Mutating a nanobody against ribosomal protein bS6

The starting design was a 123-residue nanobody modelled against the strands and adjoining loops of bS6, a small ribosomal subunit protein from a Chloroflexota bacterium. All structures and binding effects here were computed, not measured.

Target: MAQGETEYEIMVVLHPDIVGEQVDERMAHLRGTLTQHGNDVTEVIDWGRRRLAYPIKQSYEGHYLIAHYDGGADARRDELEQSLLIDEQVLRHLIVRRDH

Starting nanobody: QVQLQESGGGLVQAGGSLRVSCAASGRSIGLSTVAWFRQAPGKEREFLAAMQPFEDTDYGDSVRGRFTISRDYAKNSVDLQLDGLRPEDTAVYYCAALRSPDLSASEGDYDYWGQGTQVTVSS

Backbone model:
């Protein structure tokens, strides 16, 4: 029984040129990145293309992915966020604690 | 499943201020668009403000410049600061949430609703 694990959600907004098979590849990549940084991924969800409130990198749309995951004692959130920040296909990301 | 609960309503003099709060339980609303609406007796429900994830905001024309929406991720809540209140602001104030980051001023697009908090502004 895992005590002390925290449930999280992450929203990753990808460049809208990511379509078709590339979306599946990005979903697998997100799962891998989360796992690499010590998280236990329970679900990755494709929310599809959606209009942005403001343009980001000259784009008015983004492709939204959601992942649900548990962060354990070994989870490295700073490294996870750094990996997302340097990824040129990621326009924005947001991590929130899921259970309240 | 998310449950929304508004609080902070009450009676205030014209020109005064109130802060209404929308607290969510059951799950985080941090990745959801959250909006405030109001409804006065005999009137349609009116859009006031919405906040997307990443804190992008929109305001209805009648309240732009007087009301300010804000989000507290730690409290899992979204507040609406009501300044420069007038008697015509008297209404029940509702918060609503979408499951998605879409921005909408249309009440029909929102999935979850609180029960409302009464704001009454006296002359």
């Amino acid at each position: 029984m895992a005590q002390g694990e925290t449930e999280y959600e992450i929203m990753v907004v990808l460049h809208p040129d990511i379509v078709g098979e590339q979306v599946d590849e990005r979903m697998a990549h997100l799962r891998g990145t989360l796992t690499q940084h010590g998280n236990d991924v329970t679900e990755v969800i494709d929310w599809g293309r959606r209009r942005l409130a403001y343009p980001i990198k000259q784009s008015y749309e983004g492709h939204y992915l959601i992942a649900h995951y548990d962060g354990g004692a070994d989870a490295r959130r700073d490294e996870l966020e750094q990996s997302l920040l340097i990824d040129e296909q990621v326009l924005r990301h947001l991590i929130v604690r899921r259970d309240h | 499943q998310v449950q929304l609960q508004e609080s902070g309503g009450g009676l205030v003099q014209a020109g005064g201020s109130l802060r209404v709060s929308c607290a969510a339980s059951g799950r985080s609303i941090g990745l959801s668009t959250v909006a405030w609406f109001r409804q006065a007796p005999g009137k349609e429900r009116e859009f006031l403000a919405a906040m997307q994830p990443f804190e992008d905001t929109d305001y209805g024309d009648s309240v732009r410049g007087r009301f300010t929406i804000s989000r507290d991720y730690a409290k899992n809540s979204v507040d609406l600061q009501l300044d420069g209140l007038r008697p015509e602001d008297t209404a029940v104030y509702y918060c609503a949430a979408l499951r998605s980051p879409d921005l909408s001023a249309s009440e029909g697009d929102y999935d979850y609703w609180g029960q409302g908090t009464q704001v009454t502004v006296s002359s």

Numbering runs sequentially along each chain, without an antibody scheme. In CDR1, G26 and S28 made backbone hydrogen bonds to the target's H100 and R98. L31 and CDR2's P53 and F54 covered a largely hydrophobic patch around the target's M11. D56 in CDR2 and D102 in CDR3 formed salt bridges with the target's R92 and R50, respectively. Each design below was built on the baseline, meaning the best design up to that point.

F54Y lowered predicted affinity. The phenylalanine had rested against the target's M11, V13, R92, H93 and L94, whereas the tyrosine design could not be placed confidently. Perhaps this largely greasy site had no room or partner for a hydroxyl.

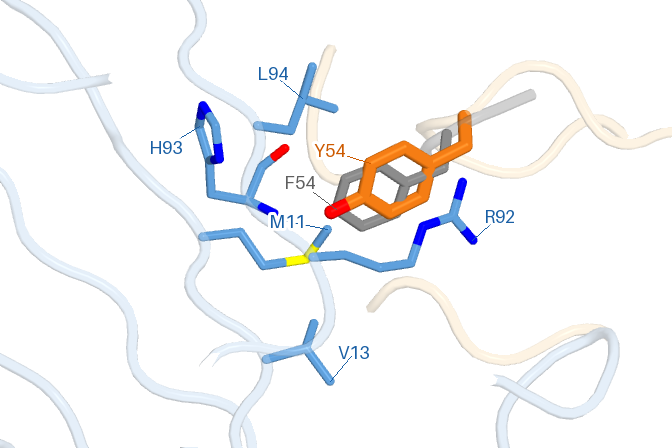
F54Y beside the target's M11, V13, R92, H93 and L94, with the old side chain gray, the new one orange and target residues blue. These views use one predicted model apiece and draw its polar contacts as dashes; the text follows the consensus of the predictions, so the two can differ.

S28P/F54G ranked far worse and gave no reliable pose. Proline lacks the backbone NH that S28 may have used to pair with the target's R98, and glycine removed the ring that covered the hydrophobic patch. Either could have been responsible.

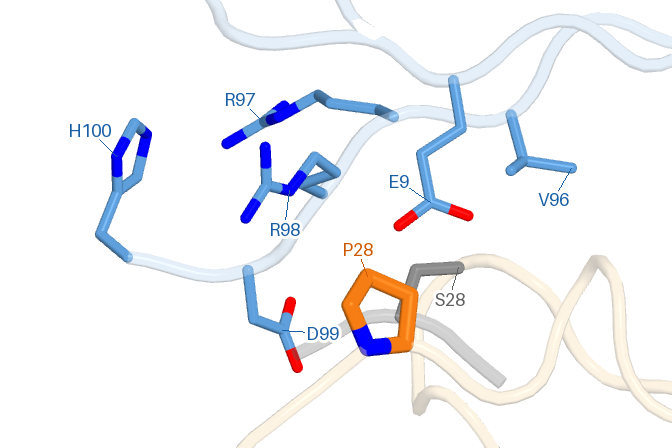
S28P with the target's V96, R97, R98 and H100.

With Q52R/D56E, predicted affinity rose sharply, and this became the baseline. In CDR2, Q52 had only grazed the target's A53, while the longer arginine hydrogen-bonded to the backbone of target R51. E56 kept the salt bridge to target R92 but lost contact with target Y54. The new hydrogen bond may have helped, though neither mutation was tested alone.

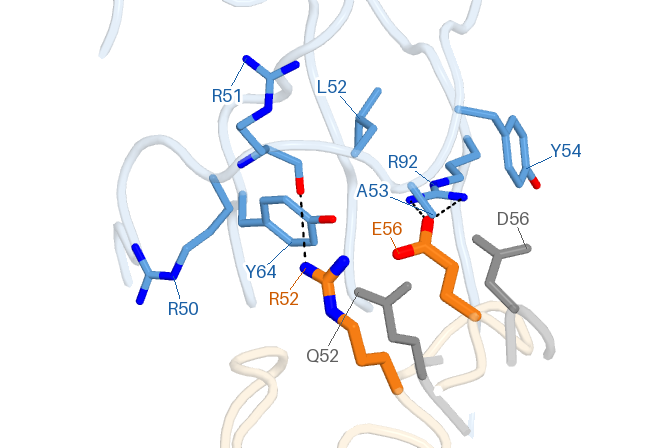
Q52R and D56E near the target's R51, A53, Y54 and R92.

R99Y was predicted to stabilize the complex and was carried forward. This CDR3 arginine had hardly reached the target's W47. Tyrosine packed against W47 and E9 and hydrogen-bonded to E9 and H68 of the target. A ring with a polar tip seemed well matched to this mixed aromatic and polar site.

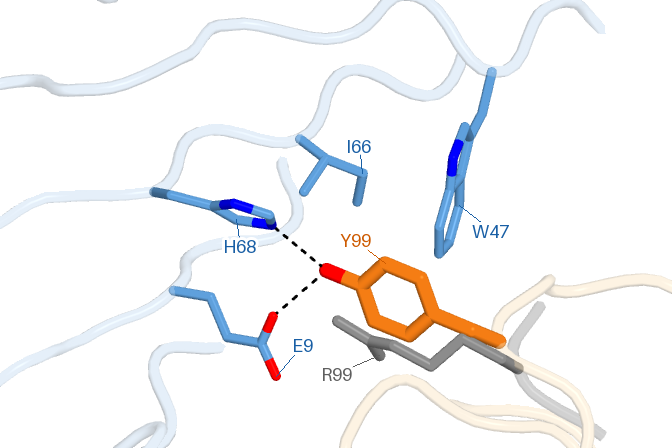
R99Y among the target's E9, W47, I66 and H68.

S100T/D102E ranked worse. Threonine was as marginal a contact as serine, and glutamate kept the salt bridge to the target's R50. However, the binder's Y99 lost its hold on target E9 and W47, suggesting that these modest changes had shifted CDR3.

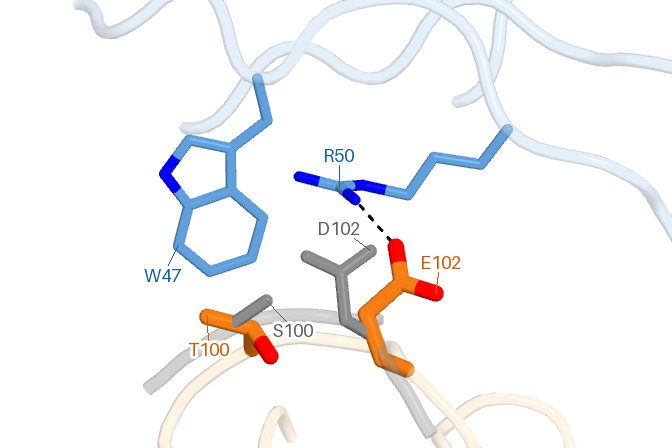
S100T and D102E next to the target's W47 and R50.

P101V left predicted affinity about the same and was not kept. Valine touched the target's W47, R50 and Y64, as proline had, and also reached M11. Either compact nonpolar side chain apparently suited this CDR3 position.

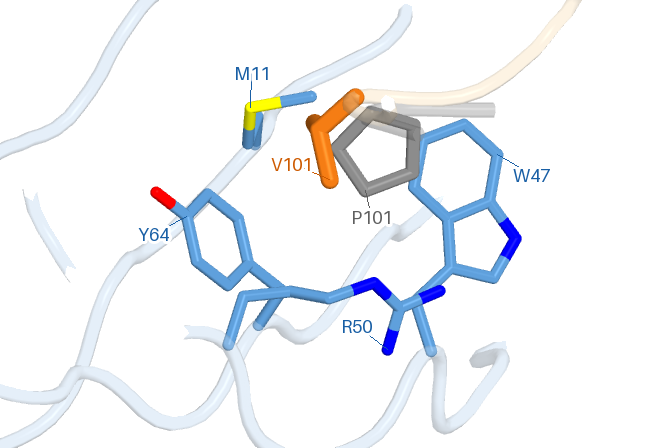
P101V with the target's M11, W47, R50 and Y64.

Predicted affinity fell with S28T/Y99N. Threonine packed against the target's E9 and R98, but CDR1 lost its backbone hydrogen bonds to target R98 and H100. Asparagine still touched target W47, yet was probably too short to reproduce the tyrosine's bonds to E9 and H68.

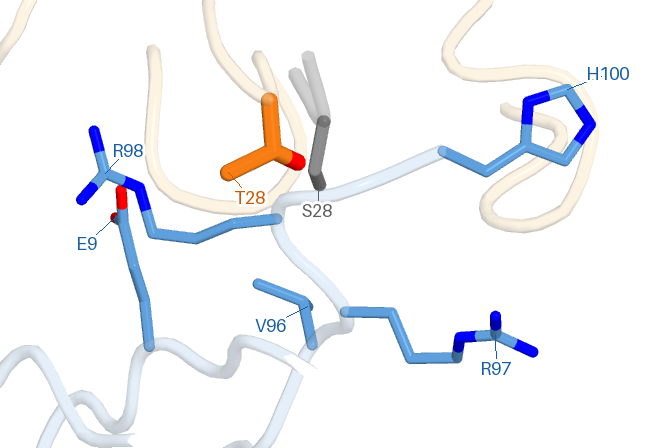
S28T near the target's E9, R98 and H100.

G26T/R52W was predicted to destabilize the complex. T26 gave up the backbone bond to the target's H100. Tryptophan lay against target L52 and Y60, replacing the arginine's hydrogen bonds to the target's R51 backbone and Y64. The added packing apparently did not make up for the lost polar contacts.

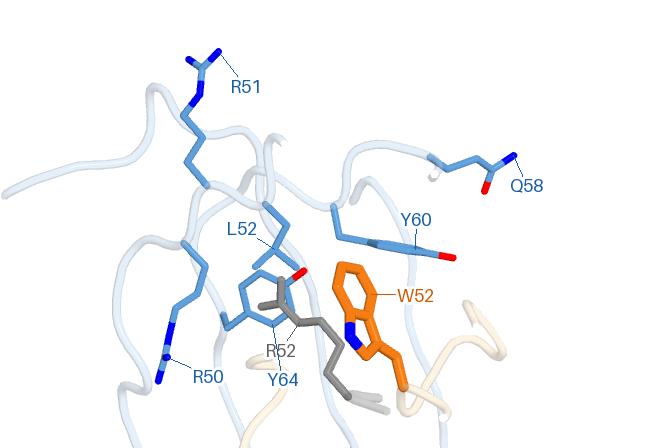
R52W beside the target's R51, L52, Y60 and Y64.

S100W caused a large drop in predicted affinity. Serine had only brushed the target's W47 and R50, and tryptophan did pack against W47. But the binder's Y99 lost its packing on target E9, and P101 moved from target R50 toward M11. The bulky ring may have pushed its neighbours out of position.

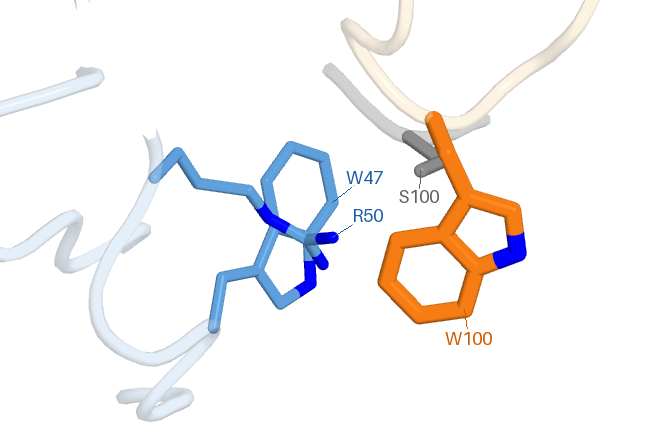
S100W with the target's W47 and R50.

The S28K/R52Y design ranked worse. Lysine stayed against the target's R98, a like charge, but the backbone bonds to target R98 and H100 disappeared. Tyrosine found no lasting partner where arginine had made hydrogen bonds. The framework's Y73 and N76 also lost contacts, while CDR3 gained some.

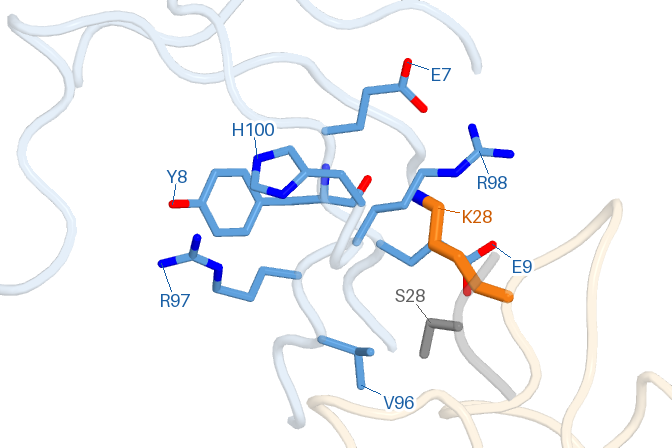
S28K near the target's E9, R97, R98 and H100.

G30K/S100T reduced predicted affinity. In CDR1, lysine went beyond glycine's faint contacts, packing on the target's V96 and hydrogen-bonding to the R97 backbone, while T100 remained peripheral. The binder's G26 and S28 lost their backbone pairing, which may have cost more than the lysine added.

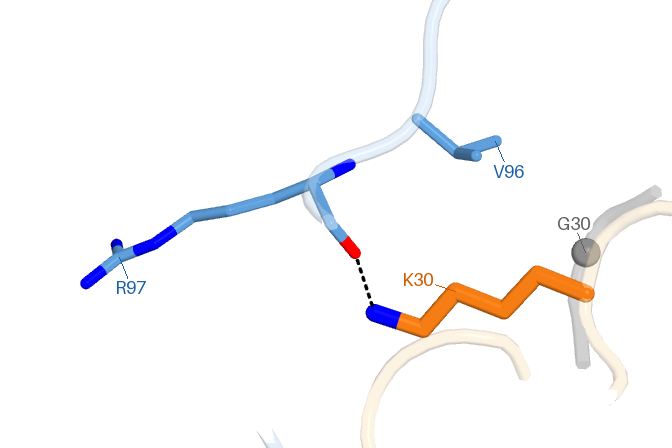
G30K beside the target's V96 and R97.

L31N/E56L was predicted to destabilize the complex greatly. Asparagine retained leucine's contacts with the target's E9, M11 and V96 but lost L94, and put an amide on a mostly nonpolar surface. L56 moved from target A53 to target I56 and had no charge to offer the nearby R92. Both changes plausibly hurt.

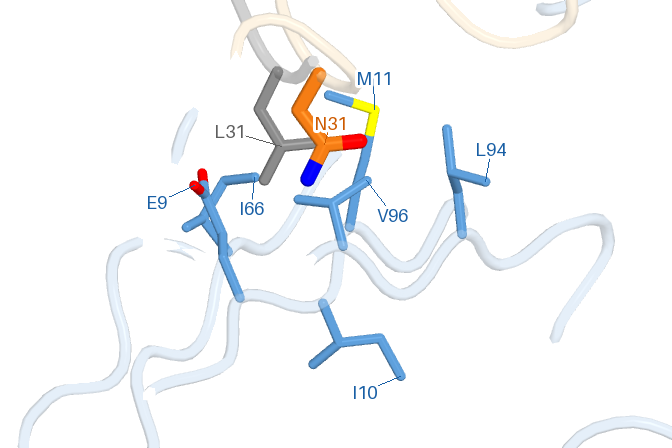
L31N among the target's E9, M11, L94 and V96.

G26I/Y99W ranked worse. Isoleucine preserved the backbone bond to the target's H100, but tryptophan only skimmed target W47 and lost the tyrosine's bonds to E9 and H68. This suggested that an aromatic ring alone was not enough at position 99.

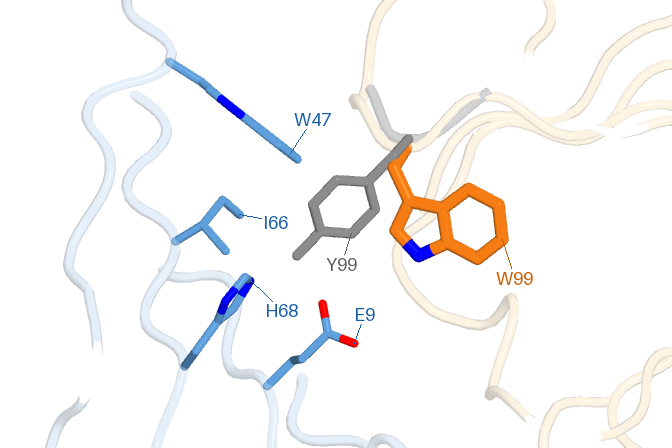
Y99W with the target's E9, W47, I66 and H68.

Predicted affinity fell steeply with S100D/D102F. Phenylalanine packed against the target's R50 and Y64 but could not form a salt bridge, and D100 was in too little contact with R50 to take over. The binder's R52 and Y99 also lost hydrogen bonds to target R51 and H68, respectively.

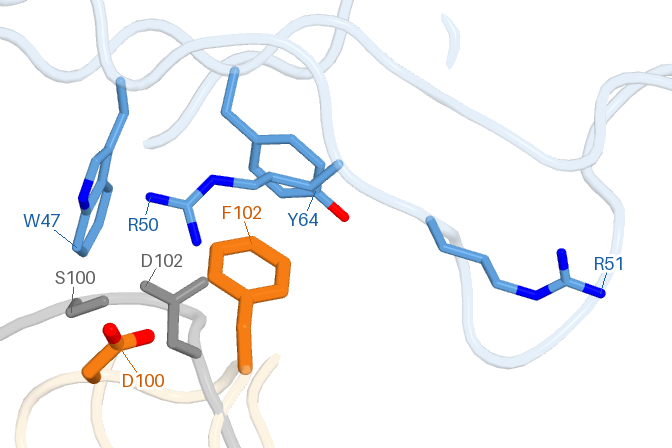
S100D and D102F near the target's W47, R50 and Y64.

S28R/D102E ranked far worse. Arginine hydrogen-bonded to the target's R97 backbone, but CDR1's backbone pairing with target R98 and H100 was gone, and a positive charge now lay against R98. E102 kept the salt bridge to target R50 while losing its packing there.

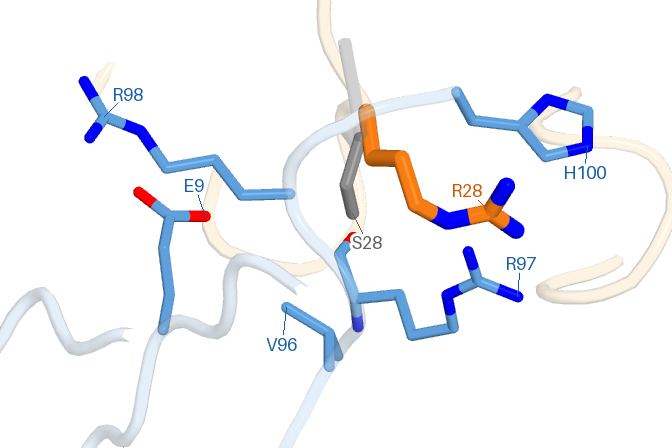
S28R beside the target's R97, R98 and H100.

For Y99V/D102E, the prediction was a strongly destabilized complex. Valine made no persistent contact, abandoning the tyrosine's site at the target's E9, W47 and H68. Glutamate engaged target R50 much as aspartate had, so the missing tyrosine was the likelier cause, although the pair did not isolate it.

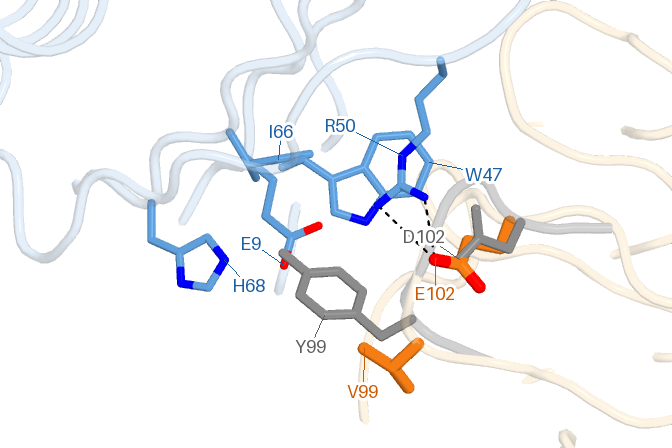
Y99V and D102E with the target's E9, W47, R50 and H68.

E55G/A105V raised predicted affinity and became the baseline. Neither position, in CDR2 and CDR3 respectively, touched the target steadily before or after. Elsewhere, S28 gained a hydrogen bond to the target's R97 backbone, E56 regained target Y54, and R52 exchanged its bond to target R51 for packing on A53. The contacts gave no direct explanation, though a change in loop shape was possible.

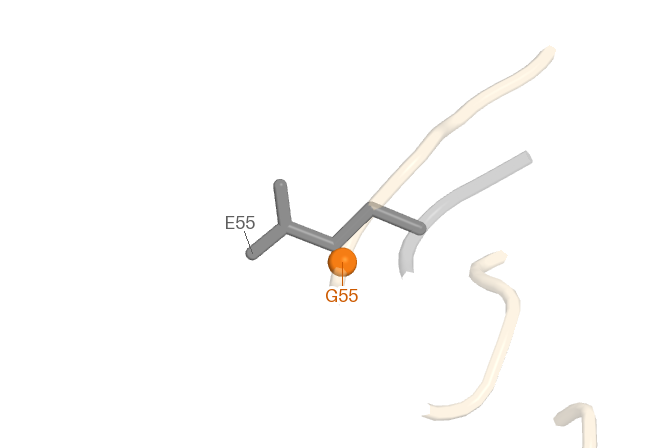
E55G, with no target residue close enough to draw.

L31W sent predicted affinity far down. Leucine had fitted among the target's E9, I10, M11, L94 and V96, and with tryptophan the binding pose became uncertain. The site was probably too tight for so large a ring.

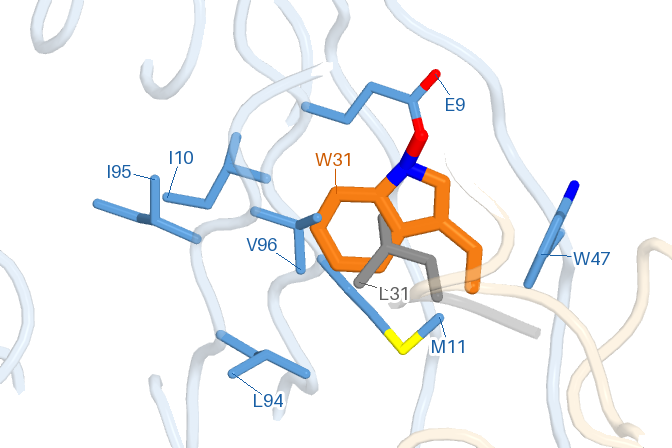
L31W among the target's E9, I10, M11, L94 and V96.

The best design overall carried Q52R/E55G/D56E/R99Y/A105V. It ranked far better than the start and had a confidently predicted interface.

Final nanobody: QVQLQESGGGLVQAGGSLRVSCAASGRSIGLSTVAWFRQAPGKEREFLAAMRPFGETDYGDSVRGRFTISRDYAKNSVDLQLDGLRPEDTAVYYCAALYSPDLSVSEGDYDYWGQGTQVTVSS

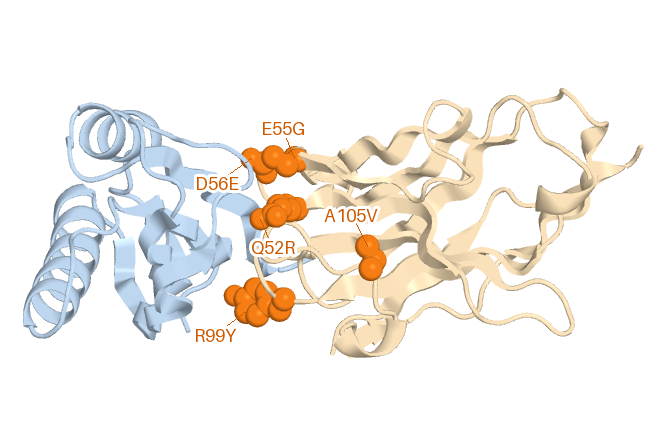
The final complex, with the target pale blue, the binder pale orange and side chains that differ from the start as orange spheres.

For this target, the predictions favored closely fitting hydrophobic side chains on the patch around its M11 and L94: leucine at binder position 31 and phenylalanine at 54. Beside the target's W47, they favored tyrosine at 99, whose hydroxyl could reach target E9 and H68, a small residue at 100, and proline or valine at 101.

Around that core, they favored arginine at binder position 52, glutamate at 56 facing target R92, aspartate at 102 facing target R50, and G26 and S28 for backbone pairing with the target's C-terminal end. These preferences, like the gain from G55 and V105, came from paired mutations and were less certain individually. The changes to avoid, by these predictions, were tryptophan at 31 or 100, a hydroxyl on the ring at 54, and new contacts gained at the expense of CDR1's backbone pairing or the hydrogen bonds of Y99.